# Side-chain replacements in a minibinder against phage integrase

The target is a phage integrase from Enterobacterales, possibly a single domain of it.

Target sequence: GVSASTINRDMSRLSGMFTKLIQLEEFAGAHPVHGLPPLAETNPEMAFLNKAEIALLLKSFTGDDLLVALLGISTGGRWSELATLKPAQIVNGRVTFLKTKNGKKRTVPISSELESLIKKNASGNLFNVDYVSFCKVLKMVKPDIPANQATHILRHTFASHFMMNGGNIIALQQILGHANIQQTMTYAHLCPGYLAKAVALDPLSGGISL

Starting binder: QTPAEAIEQFLGEYQDIIEEEDDEIEQASRIADLLEKFIPKMAGEPVIKREAERLYNKAKEFLASQ

The predicted pose of the binder on its target:
Amino acid sequence: GVSASTINRDMSRLSGMFTKLIQLEEFAGAHPVHGLPPLAETNPEMAFLNKAEIALLLKSFTGDDLLVALLGISTGGRWSELATLKPAQIVNGRVTFLKTKNGKKRTVPISSELESLIKKNASGNLFNVDYVSFCKVLKMVKPDIPANQATHILRHTFASHFMMNGGNIIALQQILGHANIQQTMTYAHLCPGYLAKAVALDPLSGGISL
Amino acid sequence: QTPAEAIEQFLGEYQDIIEEEDDEIEQASRIADLLEKFIPKMAGEPVIKREAERLYNKAKEFLASQ
């Protein structure tokens, strides 16, 4: 029979093939790959925006696109979560992101300033946004976004800055909604040196009294 | 939406599934749903469409065996 590992391997192969096609800029719609190459494991560096790139991005968006960008950078929300966000999901300085099928949810704090900018009455989705047009602006600001990361660049940016600023990786796992900590560990190398703090955290950090 | 743009969206949604789901049955279910949505977008790309359909059938077969 078909196993889950077989499905995931085949999906990874298809994903790698698509990434290569996009990188070569040869996917013209009518020109599929002739003689598919072996699936190559790309090991792309996770792309994220530095502060100058963030500033440029925020200047490049207007209206609901700007609000989605602000929320994505501030919470690490996925495109699908942000694009379908409803007003009821923003309450008392928190955004609650919902999974579609399993009922799992996570709640991410936001500043009162951000809440006041984004909260408004709406009968449907809070934001009127389009994935294709949104990604065109992202690629203008950062043209070197790897093909498999375009929808996640804001999320990677949040997570990267969270860790570089000394954030707790367990908290990051909760914020990002990673079922497995190994997914979150991809950001662990960005954290400032934990070992340097070890003496300050031992039970004798207040001093030795003999 | 161009086929290249649809592929990029597909890649992102697949990454979401991997990040969110530990459960193999739920992963396969969401992968099947993603492929079902993606396949009609590849009407002009018969090789890609055929591969996506094959993967869809594998996911449905796995789910049926559970």
């Amino acid at each position: 029979g078909v196993s889950a590992s077989t499905i995931n391997r085949d999906m990874s192969r298809l994903s790698g093939m698509f990434t290569k096609l996009i990188q070569l800029e040869e996917f013209a719609g009518a020109h599929p790959v002739h003689g598919l190459p072996p699936l190559a494991e790309t090991n792309p560096e996770m792309a994220f925006l530095n502060k100058a790139e963030i500033a440029l991005l925020l200047k490049s968006f207007t209206g609901d696109d700007l609000l989605v960008a602000l929320l994505g950078i501030s919470t690490g929300g996925r495109w699908s979560e942000l694009a379908t966000l409803k007003p009821a999901q923003i309450v008392n300085g928190r955004v609650t992101f919902l999974k579609t099928k399993n009922g799992k949810k996570r709640t991410v704090p936001i500043s009162s300033e951000l809440e006041s900018l984004i909260k408004k009455n709406a009968s449907g989705n809070l934001f009127n946004v389009d994935y294709v047009s949104f990604c065109k602006v992202l690629k203008m600001v950062k043209p070197d976004i790897p093909a498999n990361q375009a929808t996640h660049i804001l999320r990677h940016t949040f997570a990267s800055h969270f860790m570089m600023n000394g954030g707790n990786i367990i908290a990051l796992q909760q914020i990002l909604g990673h079922a497995n900590i190994q997914q979150t560990m991809t950001y662990a190398h960005l954290c400032p040196g934990y070992l340097a703090k070890a003496v300050a955290l031992d039970p004798l950090s207040g001093g030795i009294s003999l | 939406q161009t086929p290249a743009e649809a592929i990029e969206q597909f890649l992102g949604e697949y990454q979401d599934i991997i990040e969110e789901e530990d459960d193999e049955i739920e992963q396969a279910s969401r992968i099947a749903d993603l492929l079902e949505k993606f396949i009609p977008k590849m009407a002009g790309e018969p090789v890609i469409k055929r591969e996506a359909e094959r993967l869809y059938n594998k996911a449905k077969e796995f789910l049926a065996s559970q």

All structures and binding effects described here were computed, not measured.

## 1. S65E

Replacing Ser65, in the binder's third helix, left predicted affinity about the same. Neither design could be placed reliably on the target, so no contact could be assigned to either side chain. The starting design remained the incumbent, the best design so far.

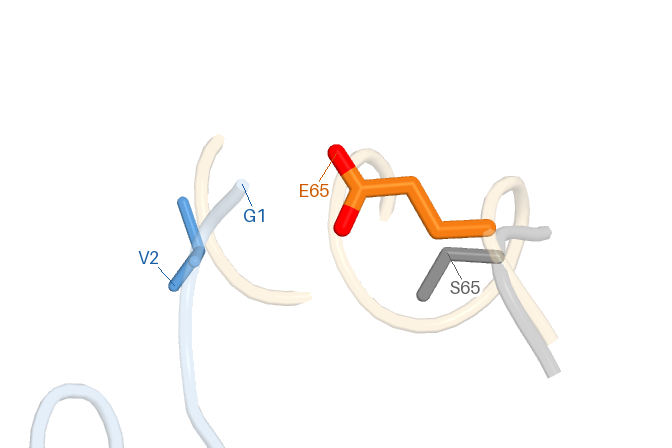
S65E near target Gly1 and Val2, with the old side chain gray, the new one orange and target residues blue. The close-ups each come from a single predicted structure, whose polar contacts are dashed; some don't hold up in repeat predictions, and the text doesn't count them.

## 2. I31Y

With tyrosine in place of Ile31 in helix 2, the binder was more likely to bind, by the model. It now had a well-defined position, with Tyr31 resting against target Ile7 and Met11. The larger aromatic side chain may have covered this hydrophobic patch better, although the uncertain starting pose prevented a direct comparison. This variant became the incumbent.

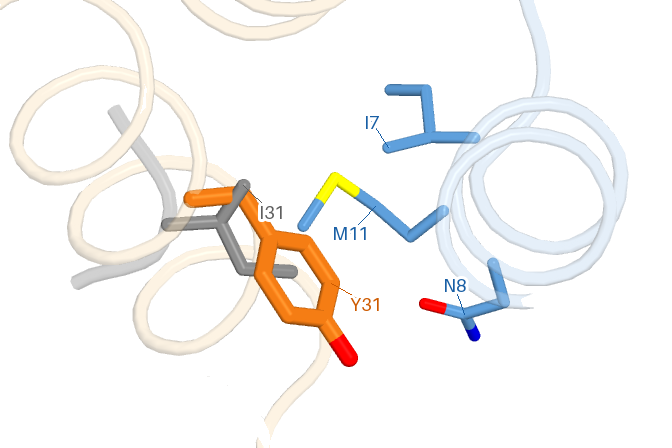
I31Y with target Ile7, Asn8 and Met11.

## 3. F62N

Predicted affinity was lower when Phe62 in helix 3 became asparagine. The phenyl ring had lain against target Val2, Ser3, Ala4 and Ile7, whereas the variant had no dependable binding position. A small polar amide was probably a poor cover for this largely nonpolar surface. Phe62 stayed.

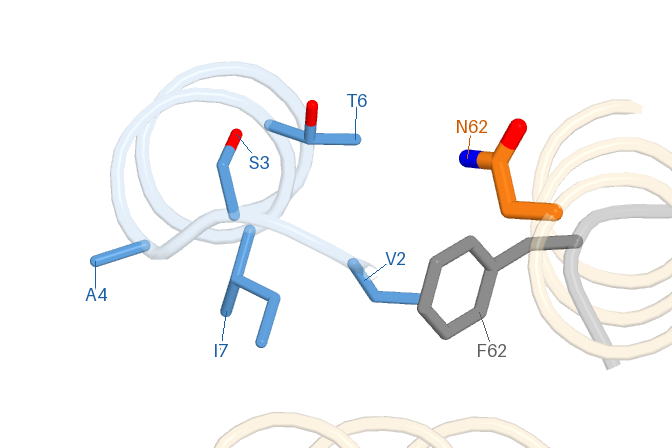
F62N with target Val2, Ser3, Ala4, Thr6 and Ile7.

## 4. D16E

Lengthening Asp16 in helix 1 to glutamate gave a variant predicted to bind more weakly. Aspartate had formed a salt bridge with target Arg78 and a hydrogen bond to target His152; with glutamate, the pose became uncertain. Since the charge was conserved, the extra methylene presumably put the carboxylate out of register with its partners. Asp16 was retained.

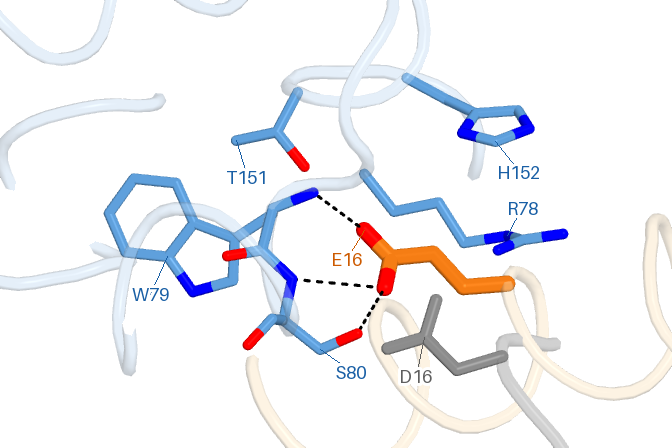
D16E with target Arg78, Trp79, Ser80, Thr151 and His152.

## 5. L35K

Lysine in place of Leu35 in helix 2 made the binder far less likely to bind, by the model. Leucine had touched target Met11, and the variant could not be positioned with confidence. Burying a charge costs favorable interactions with water, and this hydrophobic site probably offered little in return. The replacement was discarded.

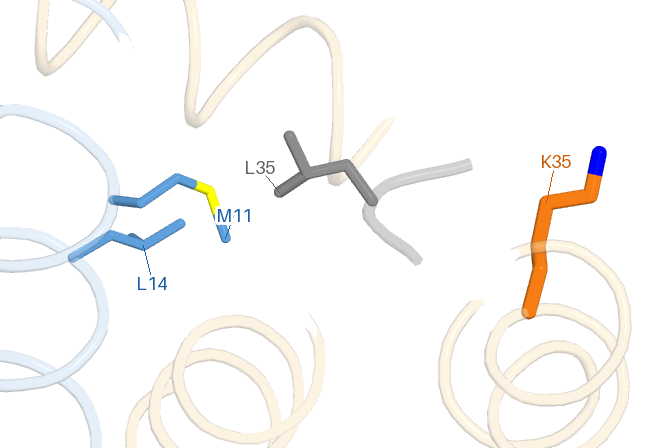
L35K, overlaid on the earlier design's pose, with target Met11 and Leu14.

## 6. Y31W

Enlarging binder Tyr31 to tryptophan made little difference to predicted affinity. Trp31 kept the contacts with target Ile7 and Met11 and added a hydrogen bond to Asn8. Elsewhere, binder Phe10 reached target Met11 and Leu14, and binder Gln1 reached Val132. However, binder Leu55 left target Ile7, and binder Tyr14 lost its hydrogen bond to the target's Ser12 backbone. These shifts may have cancelled, with either aromatic ring serving the patch. The incumbent kept Tyr31.

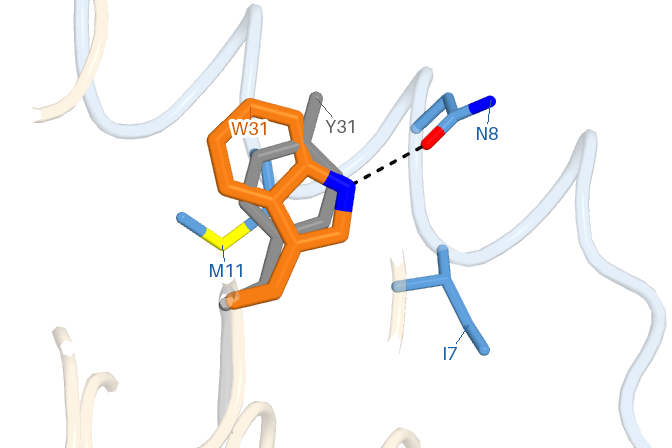
Y31W with target Ile7, Asn8 and Met11.

## 7. I7A

When Ile7 in the binder's first helix was trimmed to alanine, predicted affinity was much higher. Both side chains contacted target Phe18 and Ile22, but the neighbors gained partners: binder Ala4 met target Glu25, while binder Glu8 lay against target Ile22 and hydrogen-bonded to Tyr131. The branched isoleucine may have held the helix away from the target, whereas a methyl group let it settle closer. The variant became the incumbent, carrying I31Y and I7A.

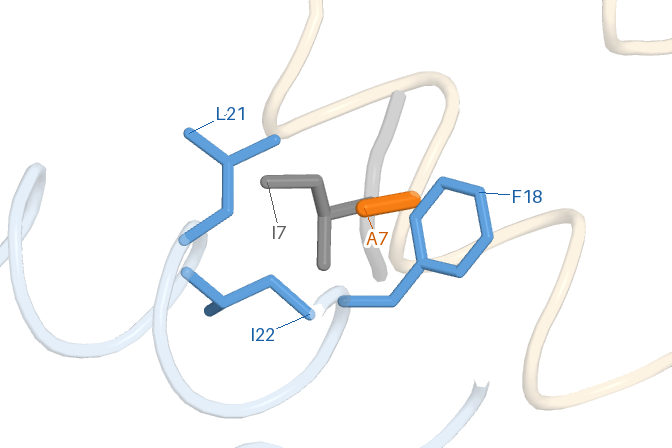
I7A with target Phe18, Leu21 and Ile22.

## 8. K58P

The variant with proline for Lys58 in helix 3 was predicted to bind far more weakly. Lysine had contacted target Val2 and formed a salt bridge with Asp10; afterward, no reliable pose emerged. Proline removed the charge and also lacks the backbone NH needed for helical hydrogen bonding, so either effect could have been responsible. Lys58 stayed.

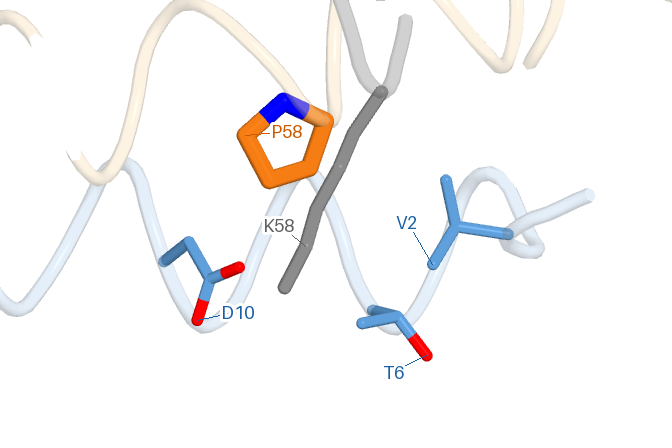
K58P with target Val2, Thr6 and Asp10.

## 9. R54K

Exchanging Arg54 in helix 3 for lysine left the binder about as likely to bind, by the model. Arginine had paired with target Asp10 but also sat near the positive charge of target Arg13. Lysine made no persistent contact with the target. Losing an attraction and a repulsion together may have balanced out. The incumbent was unchanged.

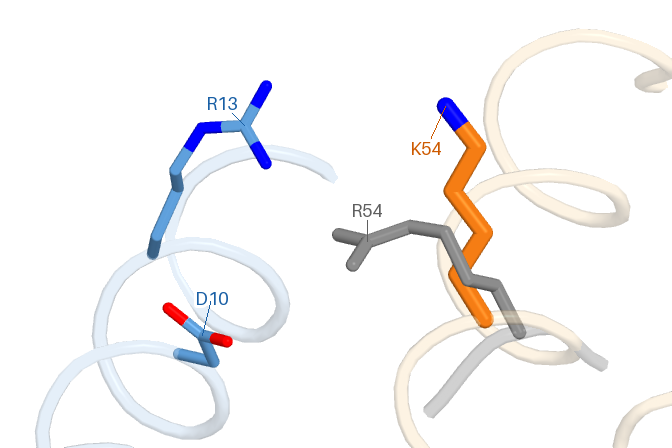
R54K with target Asp10 and Arg13.

## 10. G12D

Predicted affinity was higher with aspartate in place of Gly12 in helix 1. Glycine had only grazed target Thr151 and His152. Asp12 nestled against target Tyr131 and His152 and hydrogen-bonded to Tyr131 and to both the side chain and backbone of Thr151. Binder Gln9 also reached Tyr131, and binder Glu8 now bonded to that tyrosine through its backbone instead of its side chain. The short carboxylate appeared to fill a polar site that glycine had left vacant. G12D joined the incumbent.

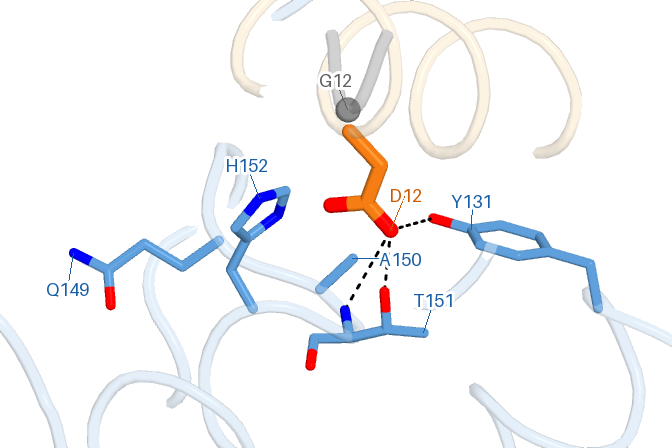
G12D with target Tyr131, Gln149, Ala150, Thr151 and His152.

## 11. A59M

Methionine at Ala59 in helix 3 left predicted affinity essentially level. Alanine had just brushed target Ile7, while Met59 lay against both Ile7 and Met11. Yet binder Tyr31 and Leu55 lost contact with target Ile7, and binder Leu35 with Met11, suggesting that methionine merely displaced its neighbors. Farther away, binder Ser29 hydrogen-bonded to target Lys101 and binder Ala52 met target Leu14. The replacement was not kept.

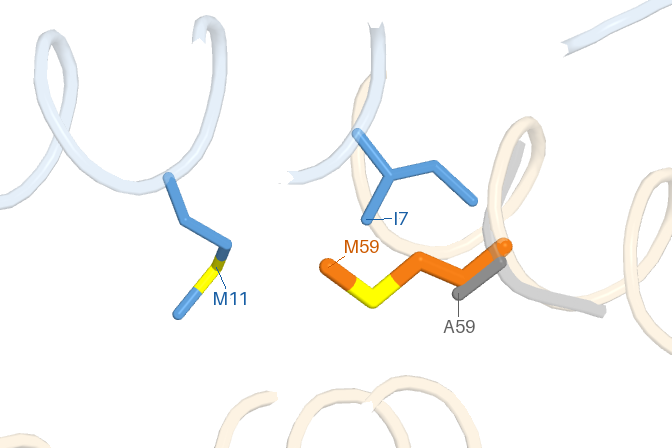
A59M with target Ile7 and Met11.

## 12. E51D

Shortened from Glu51 to aspartate in helix 3, the binder was predicted to bind about as tightly. Asp51 still touched target Met17 but lost the salt bridge to Arg13, which therefore seemed dispensable. The new contacts of binder Ser29 and Ala52 seen with A59M appeared here too. The incumbent kept Glu51.

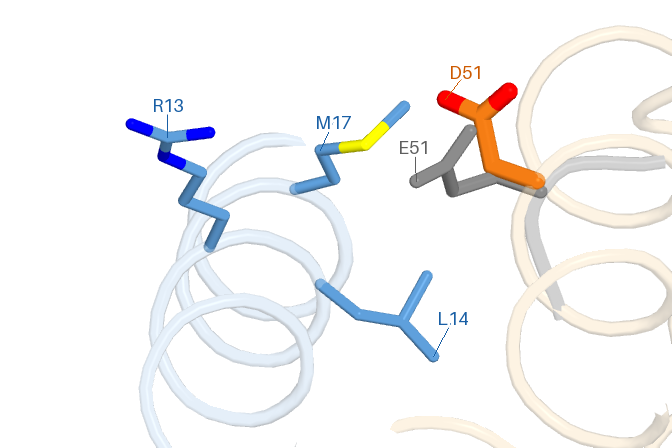
E51D with target Arg13, Leu14 and Met17.

## 13. Y14R

Changing Tyr14 in helix 1 to arginine had no clear effect on predicted affinity. Both residues lay against target Met11 and Ser15, and hydrogen bonds to the Ser12 and Ser15 side chains replaced the one to the Ser12 backbone. Binder Phe10 gained contact with target Met11, binder Tyr31 lost target Ile7, and the Ser29 and Ala52 contacts recurred. Arginine's long chain and polar tip could apparently stand in for tyrosine's ring and hydroxyl. Tyr14 remained.

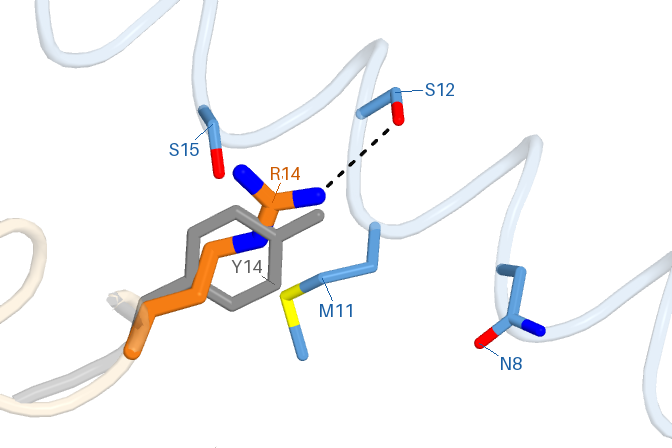
Y14R with target Asn8, Met11, Ser12 and Ser15.

## 14. F10D

Predicted affinity was much lower after Phe10 in helix 1 became aspartate. The ring had rested on target Phe18, and without it the binder's placement became unreliable. The replacement probably both removed hydrophobic contact and put a charge against a nonpolar surface. It was discarded.

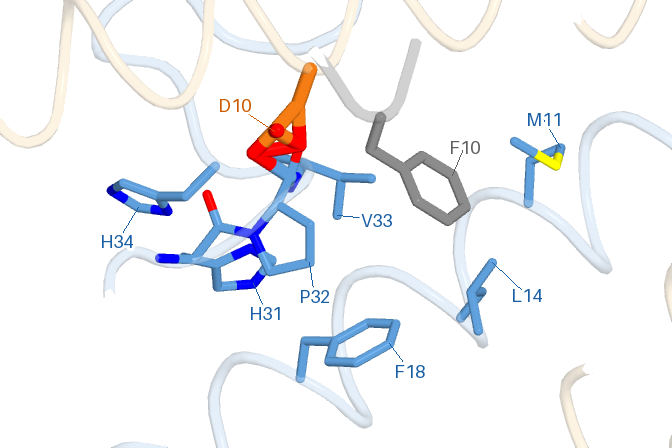
F10D with target Met11, Leu14, Phe18, His31, Pro32, Val33 and His34.

## 15. M42Q

Glutamine in place of Met42 in helix 2 gave a variant predicted to bind more tightly. Both side chains contacted target Phe18. Binder Ser29 again bonded to target Lys101, and binder Ala52 met target Leu14, but these contacts had also appeared in variants with no net gain. The contacts thus did not explain the improvement. This variant became the incumbent.

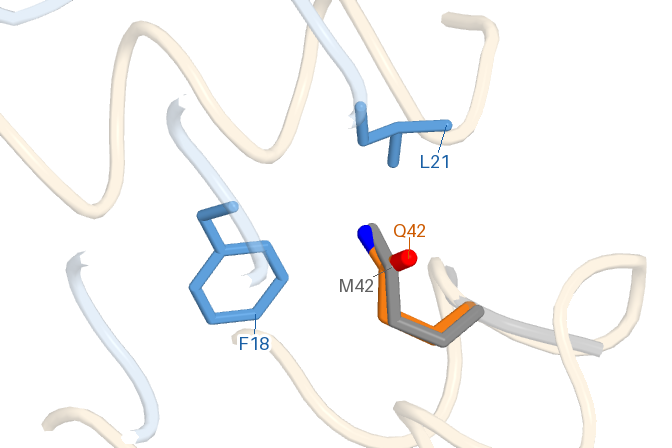
M42Q with target Phe18 and Leu21.

## What the target wants from a binder

The best design combined I7A, G12D, I31Y and M42Q. Its modelled interface was well defined, and its predicted affinity was far higher than the starting design's.

Final binder: QTPAEAAEQFLDEYQDIIEEEDDEIEQASRYADLLEKFIPKQAGEPVIKREAERLYNKAKEFLASQ

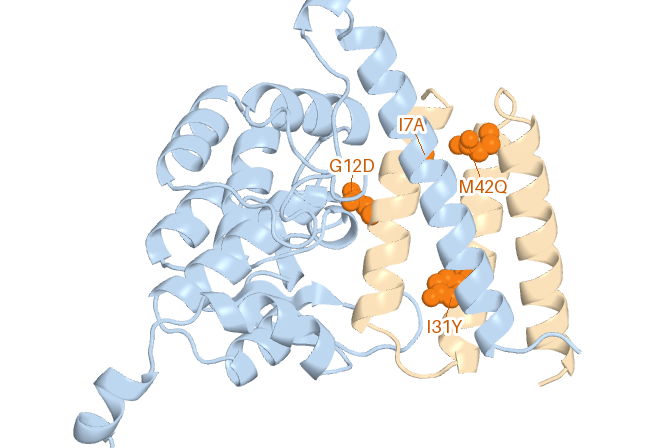
The final complex, with the target pale blue, the binder pale orange and the side chains that differ from the start as orange spheres.

Along the target's helical face, from Ile7 through Met11 to Phe18 and Ile22, the predictions favored hydrophobic side chains of suitable size. These were binder Phe10, Leu35 and Phe62, an aromatic ring at position 31 and a small alanine at position 7. Glutamine was preferred to methionine at position 42, for unclear reasons.

At the polar site around target Arg78, Tyr131, Thr151 and His152, the predictions favored aspartates at binder positions 12 and 16. Binder Glu19, Glu20, Glu21 and Asp33 also formed salt bridges with the target's basic residues, but were never varied. Positions 14, 51, 54 and 59 tolerated the replacements tried without a clear gain.

The predictions argued against charges at binder positions 10 and 35, a small polar side chain at 62, a longer acid at 16, isoleucine's bulk at 7 and proline in place of helical Lys58.